The target is a bacterial response regulator.

Target sequence: MAAHRIMIVDDELDFGTTLAERLELRGFAAKAVGGAEEAMAALAADWRPDVVLLDLMMPGVDGLATLDLIKQRDPGIQVIILTGHGSTESGIIGMQRGLFDYLMKPVDIGELVARINEAGDR

Starting binder: MSEVERIIEEFDEIFRLEVNGLKDGDSPEAKEAKARFRERYRDQPEFMEKVLAFLDRQIERLKRQ

Modelled complex:
Amino acid sequence: MAAHRIMIVDDELDFGTTLAERLELRGFAAKAVGGAEEAMAALAADWRPDVVLLDLMMPGVDGLATLDLIKQRDPGIQVIILTGHGSTESGIIGMQRGLFDYLMKPVDIGELVARINEAGDR
Amino acid sequence: MSEVERIIEEFDEIFRLEVNGLKDGDSPEAKEAKARFRERYRDQPEFMEKVLAFLDRQIERLKRQ
Repeated sequence: MAAHRIMIVDDELDFGTTLAERLELRGFAAKAVGGAEEAMAALAADWRPDVVLLDLMMPGVDGLATLDLIKQRDPGIQVIILTGHGSTESGIIGMQRGLFDYLMKPVDIGELVARINEAGDR
Repeated sequence: MSEVERIIEEFDEIFRLEVNGLKDGDSPEAKEAKARFRERYRDQPEFMEKVLAFLDRQIERLKRQ
């Protein structure tokens, strides 16, 4: 059975690559990119994730706009926002735009894996 | 008022009622507010349940402080 493919979009690449490694130890295929432009480039190159872990608070980038771009490109890609600074408003807006879930850093890795599997099994 | 603003206000009201009810272990007002929310968004059940699950997670985080 193929493991879910996970893309992590976070400008803090040390965090993103460490998280990708932890997810790979758990059987996922994971890739970390540093921002929206790299994420969209990967989708254009046919590297299609089942689940995207997306940070909202990237400099110069609107994270909710990134969610919209991903969903416009492929509505079947499930997006989980994983952010250190969230708000009720951004969570509600994300849910309206097709977000699968909205998680605050720090997140328990077991909880994150459960949400990823739930999103990917859609 | 936009639909998003209305949803946020309703979310905040349910959250406030839940927090106020923590001391008593029960909030019938929060249950009623959730029921109104479910009825209003019954034609969008996935969105509605995601919002309520998000609210429940925010309450659980508060309880752990």

All structures here were modeled rather than measured, so every effect on binding is a prediction.

## Candidate 1: I7T and F11H

With I7T and F11H, binding would probably have been compromised. Both positions lay on the binder's first helix and rested against target I92, with F11 also reaching T88. The variant could not be placed reliably, perhaps because more polar side chains covered that isoleucine poorly. The starting binder remained the best design so far.

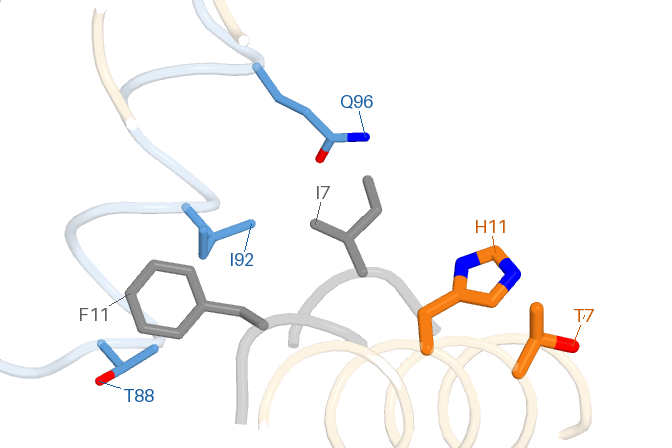
F11H and I7T overlaid on the earlier pose near target T88, I92 and Q96, with old side chains gray, new ones orange and target residues blue. The close-ups each come from a single predicted structure, whose polar contacts are dashed; the text follows the consensus of the predictions, so the two can differ.

## Candidate 2: F47L and K50E

The F47L/K50E variant was predicted to lose affinity. On the binder's third helix, F47 had leaned on target M95 and Q96, while K50 touched M95 and hydrogen-bonded to the L99 backbone. Glutamate cannot donate such a bond, a possible reason why no dependable pose emerged. Neither mutation was kept.

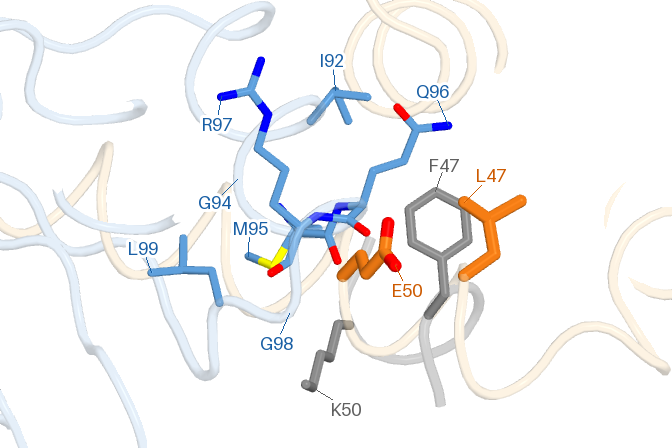
F47L and K50E overlaid on the earlier pose near target M95, Q96 and L99.

## Candidate 3: V4I, F47L and K50Y

For V4I, F47L and K50Y, expected binding was weaker than the starting binder's. V4 had sat against target I93, and isoleucine was a modest enlargement. Replacing the flexible lysine with a bulky ring may have mattered more, but the pose was too uncertain to tell. All three were dropped.

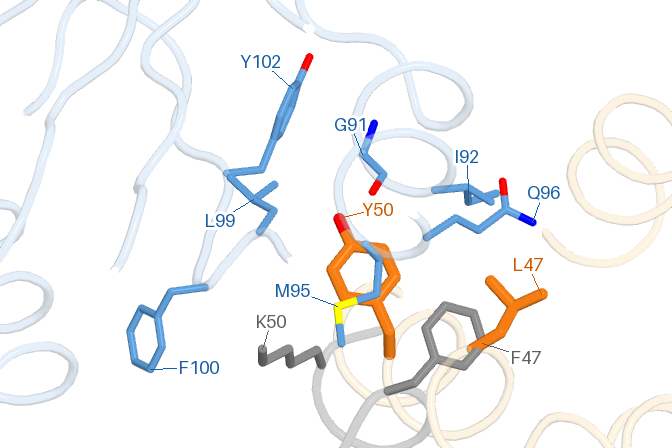
K50Y and F47L near target M95, Q96, L99 and F100.

## Candidate 4: E3K, F11D and R57E

With E3K, F11D and R57E, the modeled interface bound worse. Binder E3 had only grazed target Q96, but F11D put a charge beside hydrophobic I92, and R57E replaced the salt-bridge partner of target D101 with another acid. Either could explain the lack of a trustworthy pose, and the starting binder stayed.

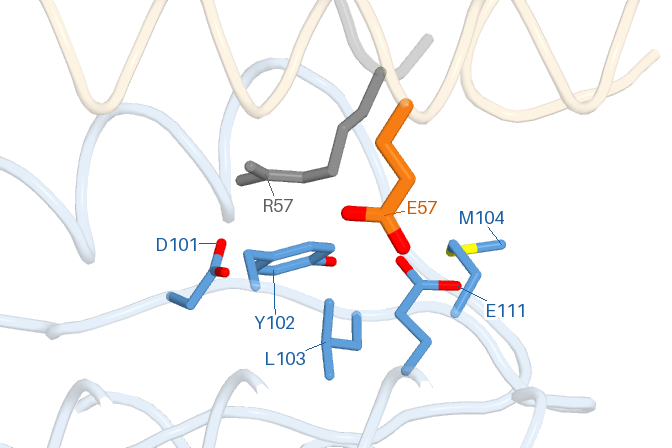
R57E overlaid on the earlier pose near target D101, Y102 and M104.

## Candidate 5: I8T and F54N

With I8T and F54N, binding would probably have been greatly improved. Binder F54 had lain across target T88, G91, M95 and Y102. Asparagine still touched M95 and Y102, and added hydrogen bonds to D101, Y102 and the Y102 backbone. Its amide can both donate and accept, which plausibly suited this polar stretch of target strand.

Position 8 moved from target E89 and I92 to T88 and E89. Elsewhere, binder V4 reached E89, R57 settled against R115, and Q58 hydrogen-bonded to Y102. The mutations shared the credit, and this became the best design so far.

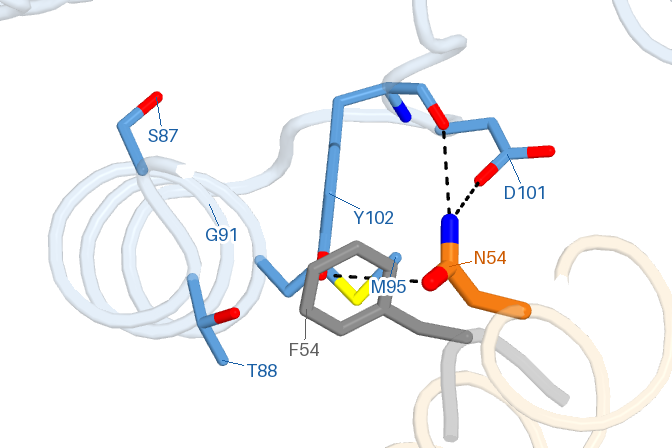
F54N among target T88, G91, M95, D101 and Y102.

## Candidate 6: F15L, R16E and P28G

The F15L/R16E/P28G variant was predicted to lose much of its affinity. None of these positions, on the binder's first and second helices, held a lasting target contact before or after. The bond from binder Q58 to target Y102 vanished, but the contacts hardly explained so large a drop. The binder's own fold may have been disturbed. Candidate 5 stayed.

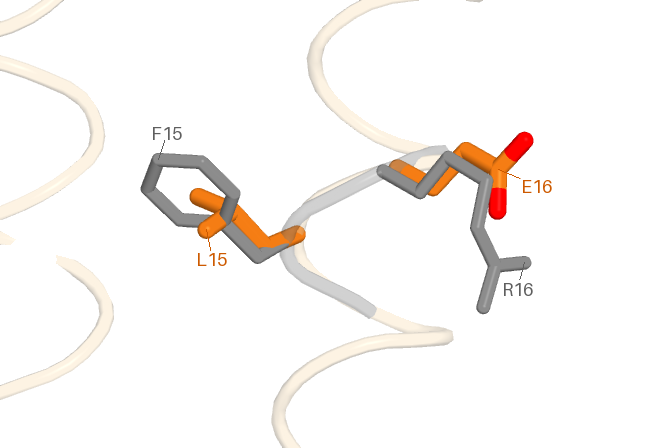
F15L and R16E, with no target residue near enough to draw.

## Candidate 7: I7A, F11A and F47A

For I7A, F11A and F47A, expected binding was far weaker than that of the best design so far. The original side chains had covered the target helix: I7 at I92, F11 at T88, and F47 at M95 and Q96. Alanines were probably too short to replace that surface. No reliable pose remained, and they were discarded.

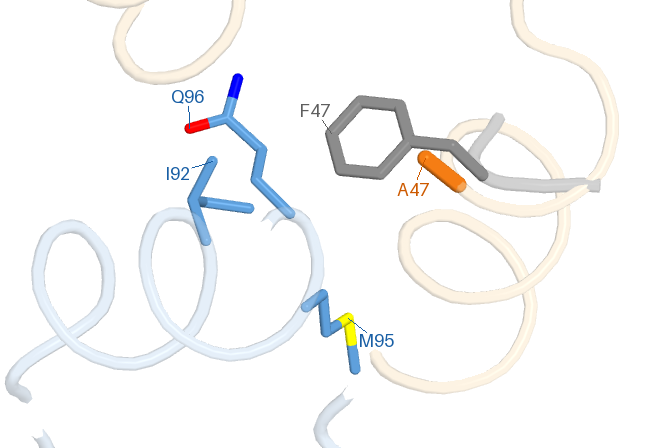
F47A overlaid on the earlier pose near target I92, M95 and Q96.

## Candidate 8: D12V and R57K

With D12V and R57K, the modeled interface bound much worse. Binder D12 had merely brushed target T88, whereas R57 formed a salt bridge with D101 and lay against R115 despite their like charges. Lysine kept the charge but lacked arginine's flat guanidinium group. That may have mattered, though the uncertain pose left D12V a suspect too. Neither was kept.

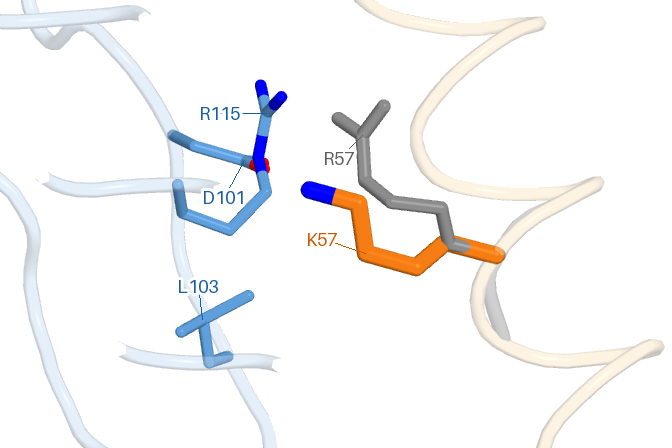
R57K overlaid on the earlier pose near target D101, L103 and R115.

## Candidate 9: E46D, Q58L and R64G

With E46D, Q58L and R64G, all on the third helix, binding would probably have been badly compromised. Aspartate shortened the salt-bridge partner of target R122, and leucine could not repeat Q58's hydrogen bond to target Y102. R64 had scarcely reached target E111, but glycine tends to loosen helices. The variant found no convincing pose and was set aside.

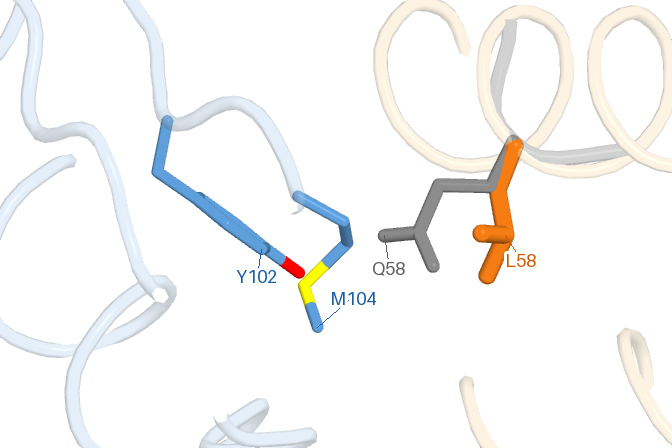
Q58L overlaid on the earlier pose near target Y102 and M104.

## Candidate 10: E46R and R61M

The E46R/R61M variant was predicted to lose affinity. Reversing the charge at binder position 46 removed the salt bridge to target R122. R61 had hydrogen-bonded to the target backbone at M104 and P106, while methionine, with no donor in its side chain, only skimmed D108 and E111. Either loss could have contributed, and candidate 5 stayed.

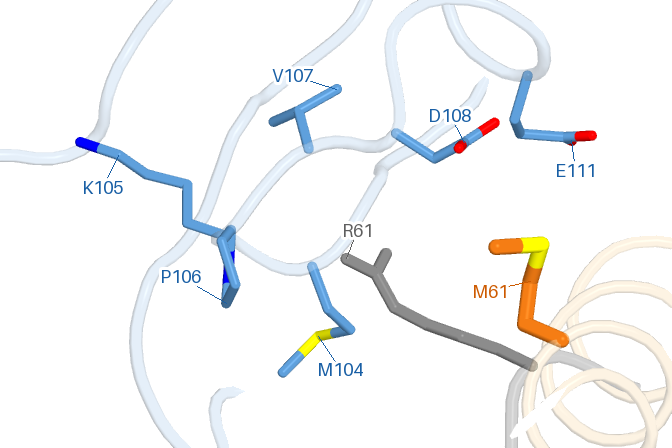
R61M near target M104, P106, D108 and E111.

## Candidate 11: D12E, N20D and F47L

For D12E, N20D and F47L, expected binding was stronger than that of the best design so far. L47 preserved the contacts with target M95 and Q96, E12 still only grazed T88, and position 20 stayed off the interface. Binder V4 traded target E89 for I92, while V51 loosened its hold on I92.

These shifts did not clearly explain the gain, but all three mutations were carried forward. Since F47L was tolerated here, its companions looked the likelier problem in candidates 2 and 3.

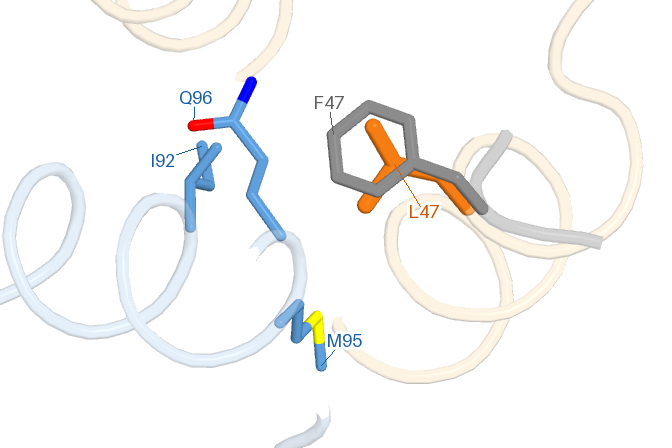
F47L beside target I92, M95 and Q96.

## Candidate 12: L47V, V51I and R61K

With L47V, V51I and R61K, the modeled interface bound better. V47 still met target M95 and Q96. Where V51 had hardly reached target I92 and M95, the larger isoleucine nestled against both, apparently filling spare room.

K61 retained the hydrogen bonds to the target backbone at M104 and P106, and also lay against E111 and formed a salt bridge with it. Binder K50 gained contact with target F100. No mutation was tested alone, and together they became the best design so far.

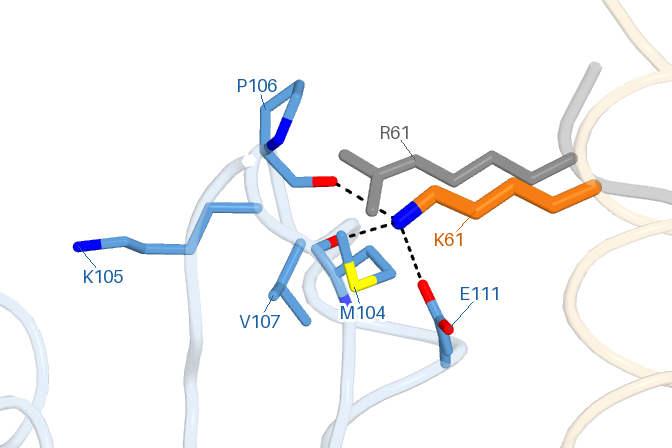
R61K near target M104, P106 and E111.

## Candidate 13: F11L, K50L and I51Q

With F11L, K50L and I51Q, binding would probably have been severely compromised. F11L shrank the side chain over target T88 and I92, K50L removed the donor to the L99 backbone, and I51Q put a polar amide against I92 and M95. Any of these might have cost the variant a dependable pose, and candidate 12 stayed.

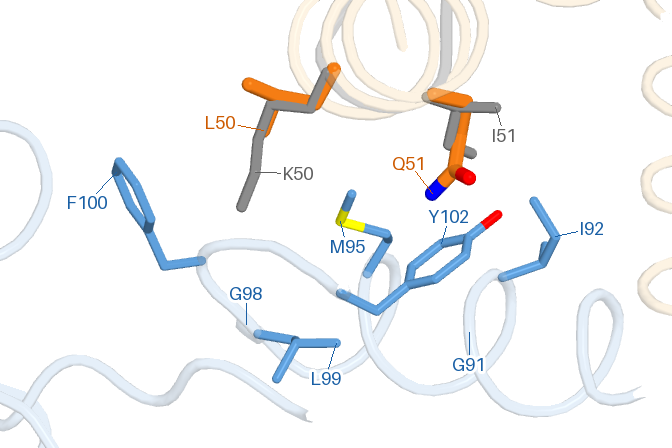
K50L and I51Q overlaid on the earlier pose near target I92, M95, L99 and F100.

## Candidate 14: T8R, K50E and N54R

The T8R/K50E/N54R variant was predicted to lose a great deal of affinity. Long arginines replaced compact binder residues, T8 by target T88 and E89, and N54 by D101 and Y102. Crowding was plausible, and K50E again removed the donor to target L99. The pose was unreliable, and nothing was kept.

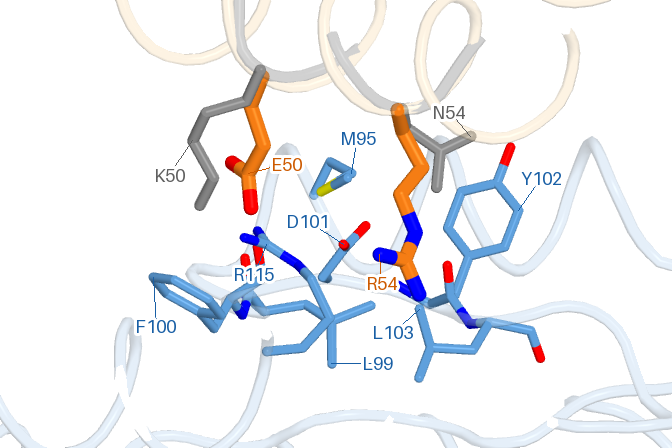
N54R and K50E overlaid on the earlier pose near target L99, D101 and Y102.

## Candidate 15: T8I, E9A and N54M

For T8I, E9A and N54M, expected binding was far weaker than that of the best design so far. Binder I8 returned to target E89 and I92, and position 9 stayed clear of the target. M54 touched target G91 and Y102 but made none of asparagine's hydrogen bonds.

Binder V4 also left I92, and R57 left R115. A restored salt bridge from binder E46 to target R122 and less repulsion between binder E5 and target E89 did not compensate. This mirrored candidate 5, again without separating positions 8 and 54. Candidate 12 stayed.

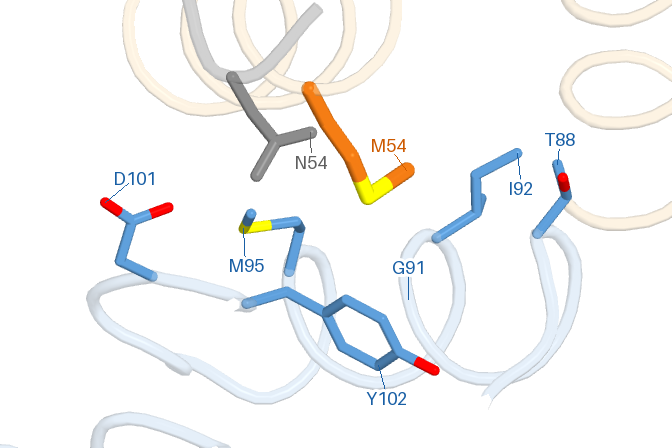
N54M near target G91, M95, D101 and Y102.

## Candidate 16: I7T and K50A

With I7T and K50A, the modeled interface bound much worse. T7 still touched target I92, but A50 lost target F100 and the L99 backbone bond and barely reached M95. Binder V4 slipped off I92, and N54 off M95. The contacts pointed mainly to the missing lysine, though I7T may have contributed. Both were dropped.

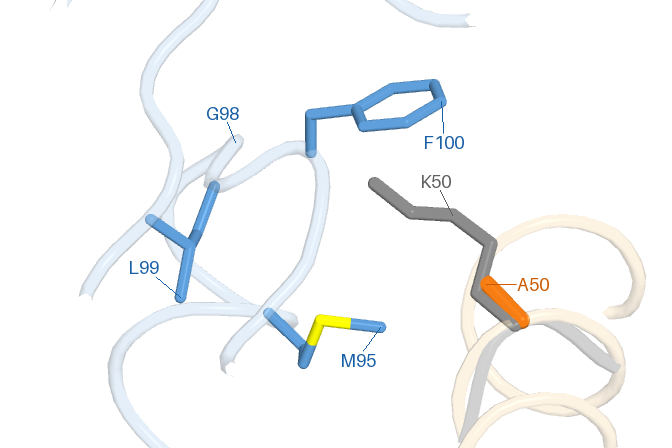
K50A near target M95, L99 and F100.

## Candidate 17: F11R, E12D and Q58L

With F11R, E12D and Q58L, binding would probably have been heavily compromised. Arginine brought charge to the position covering target T88 and I92, likely a poor match. E12 had only brushed T88, while Q58 had by then been resting on target M104. With no reliable pose to apportion blame, all three were discarded.

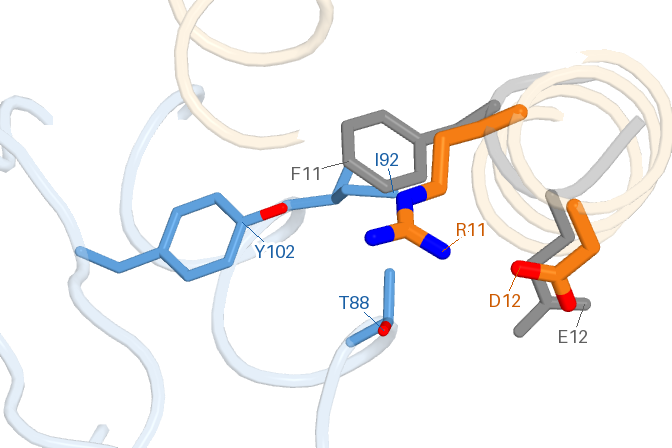
F11R and E12D near target T88, I92 and Y102.

## The final design

Candidate 12 was the best overall, with a confidently modeled interface and predicted binding far stronger than the start's. It carried I8T, D12E, N20D, F47V, V51I, F54N and R61K.

Final binder: MSEVERITEEFEEIFRLEVDGLKDGDSPEAKEAKARFRERYRDQPEVMEKILANLDRQIEKLKRQ

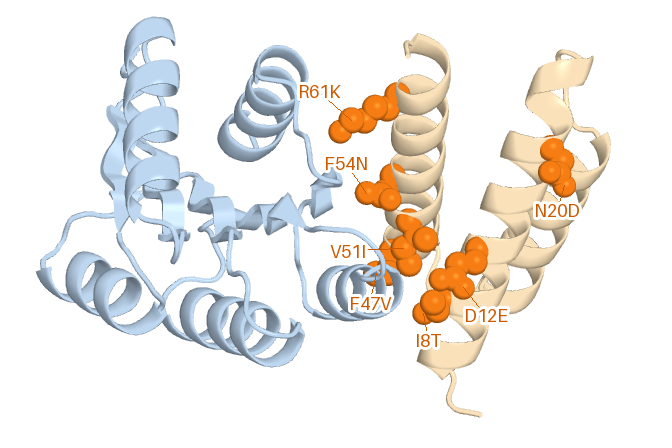
The final complex, with the target pale blue, the binder pale orange and side chains that differ from the start as orange spheres.

## What the target wants

The predictions favored hydrophobic cover for the target helix around I92 and M95, supplied by binder V4, I7, F11, V47 and I51, with a compact threonine at position 8 beside target T88 and E89. Position 47 accepted smaller hydrophobic residues, whereas every candidate that replaced F11 fared worse.

Along the target's neighboring strand and loops, they favored polar groups with the right reach: binder K50 for the L99 backbone, N54 for D101 and Y102, R57 for D101, and K61 for E111 and the M104 and P106 backbone. Binder Q58 added contact with M104.

They disfavored polar or very small residues over the hydrophobic patch, bulky residues at binder position 54, and removing the positive side chains at 50, 57 or 61. Even mutations away from the interface could be costly. Because mutations always came in groups, these preferences were better supported as a pattern than at any single position.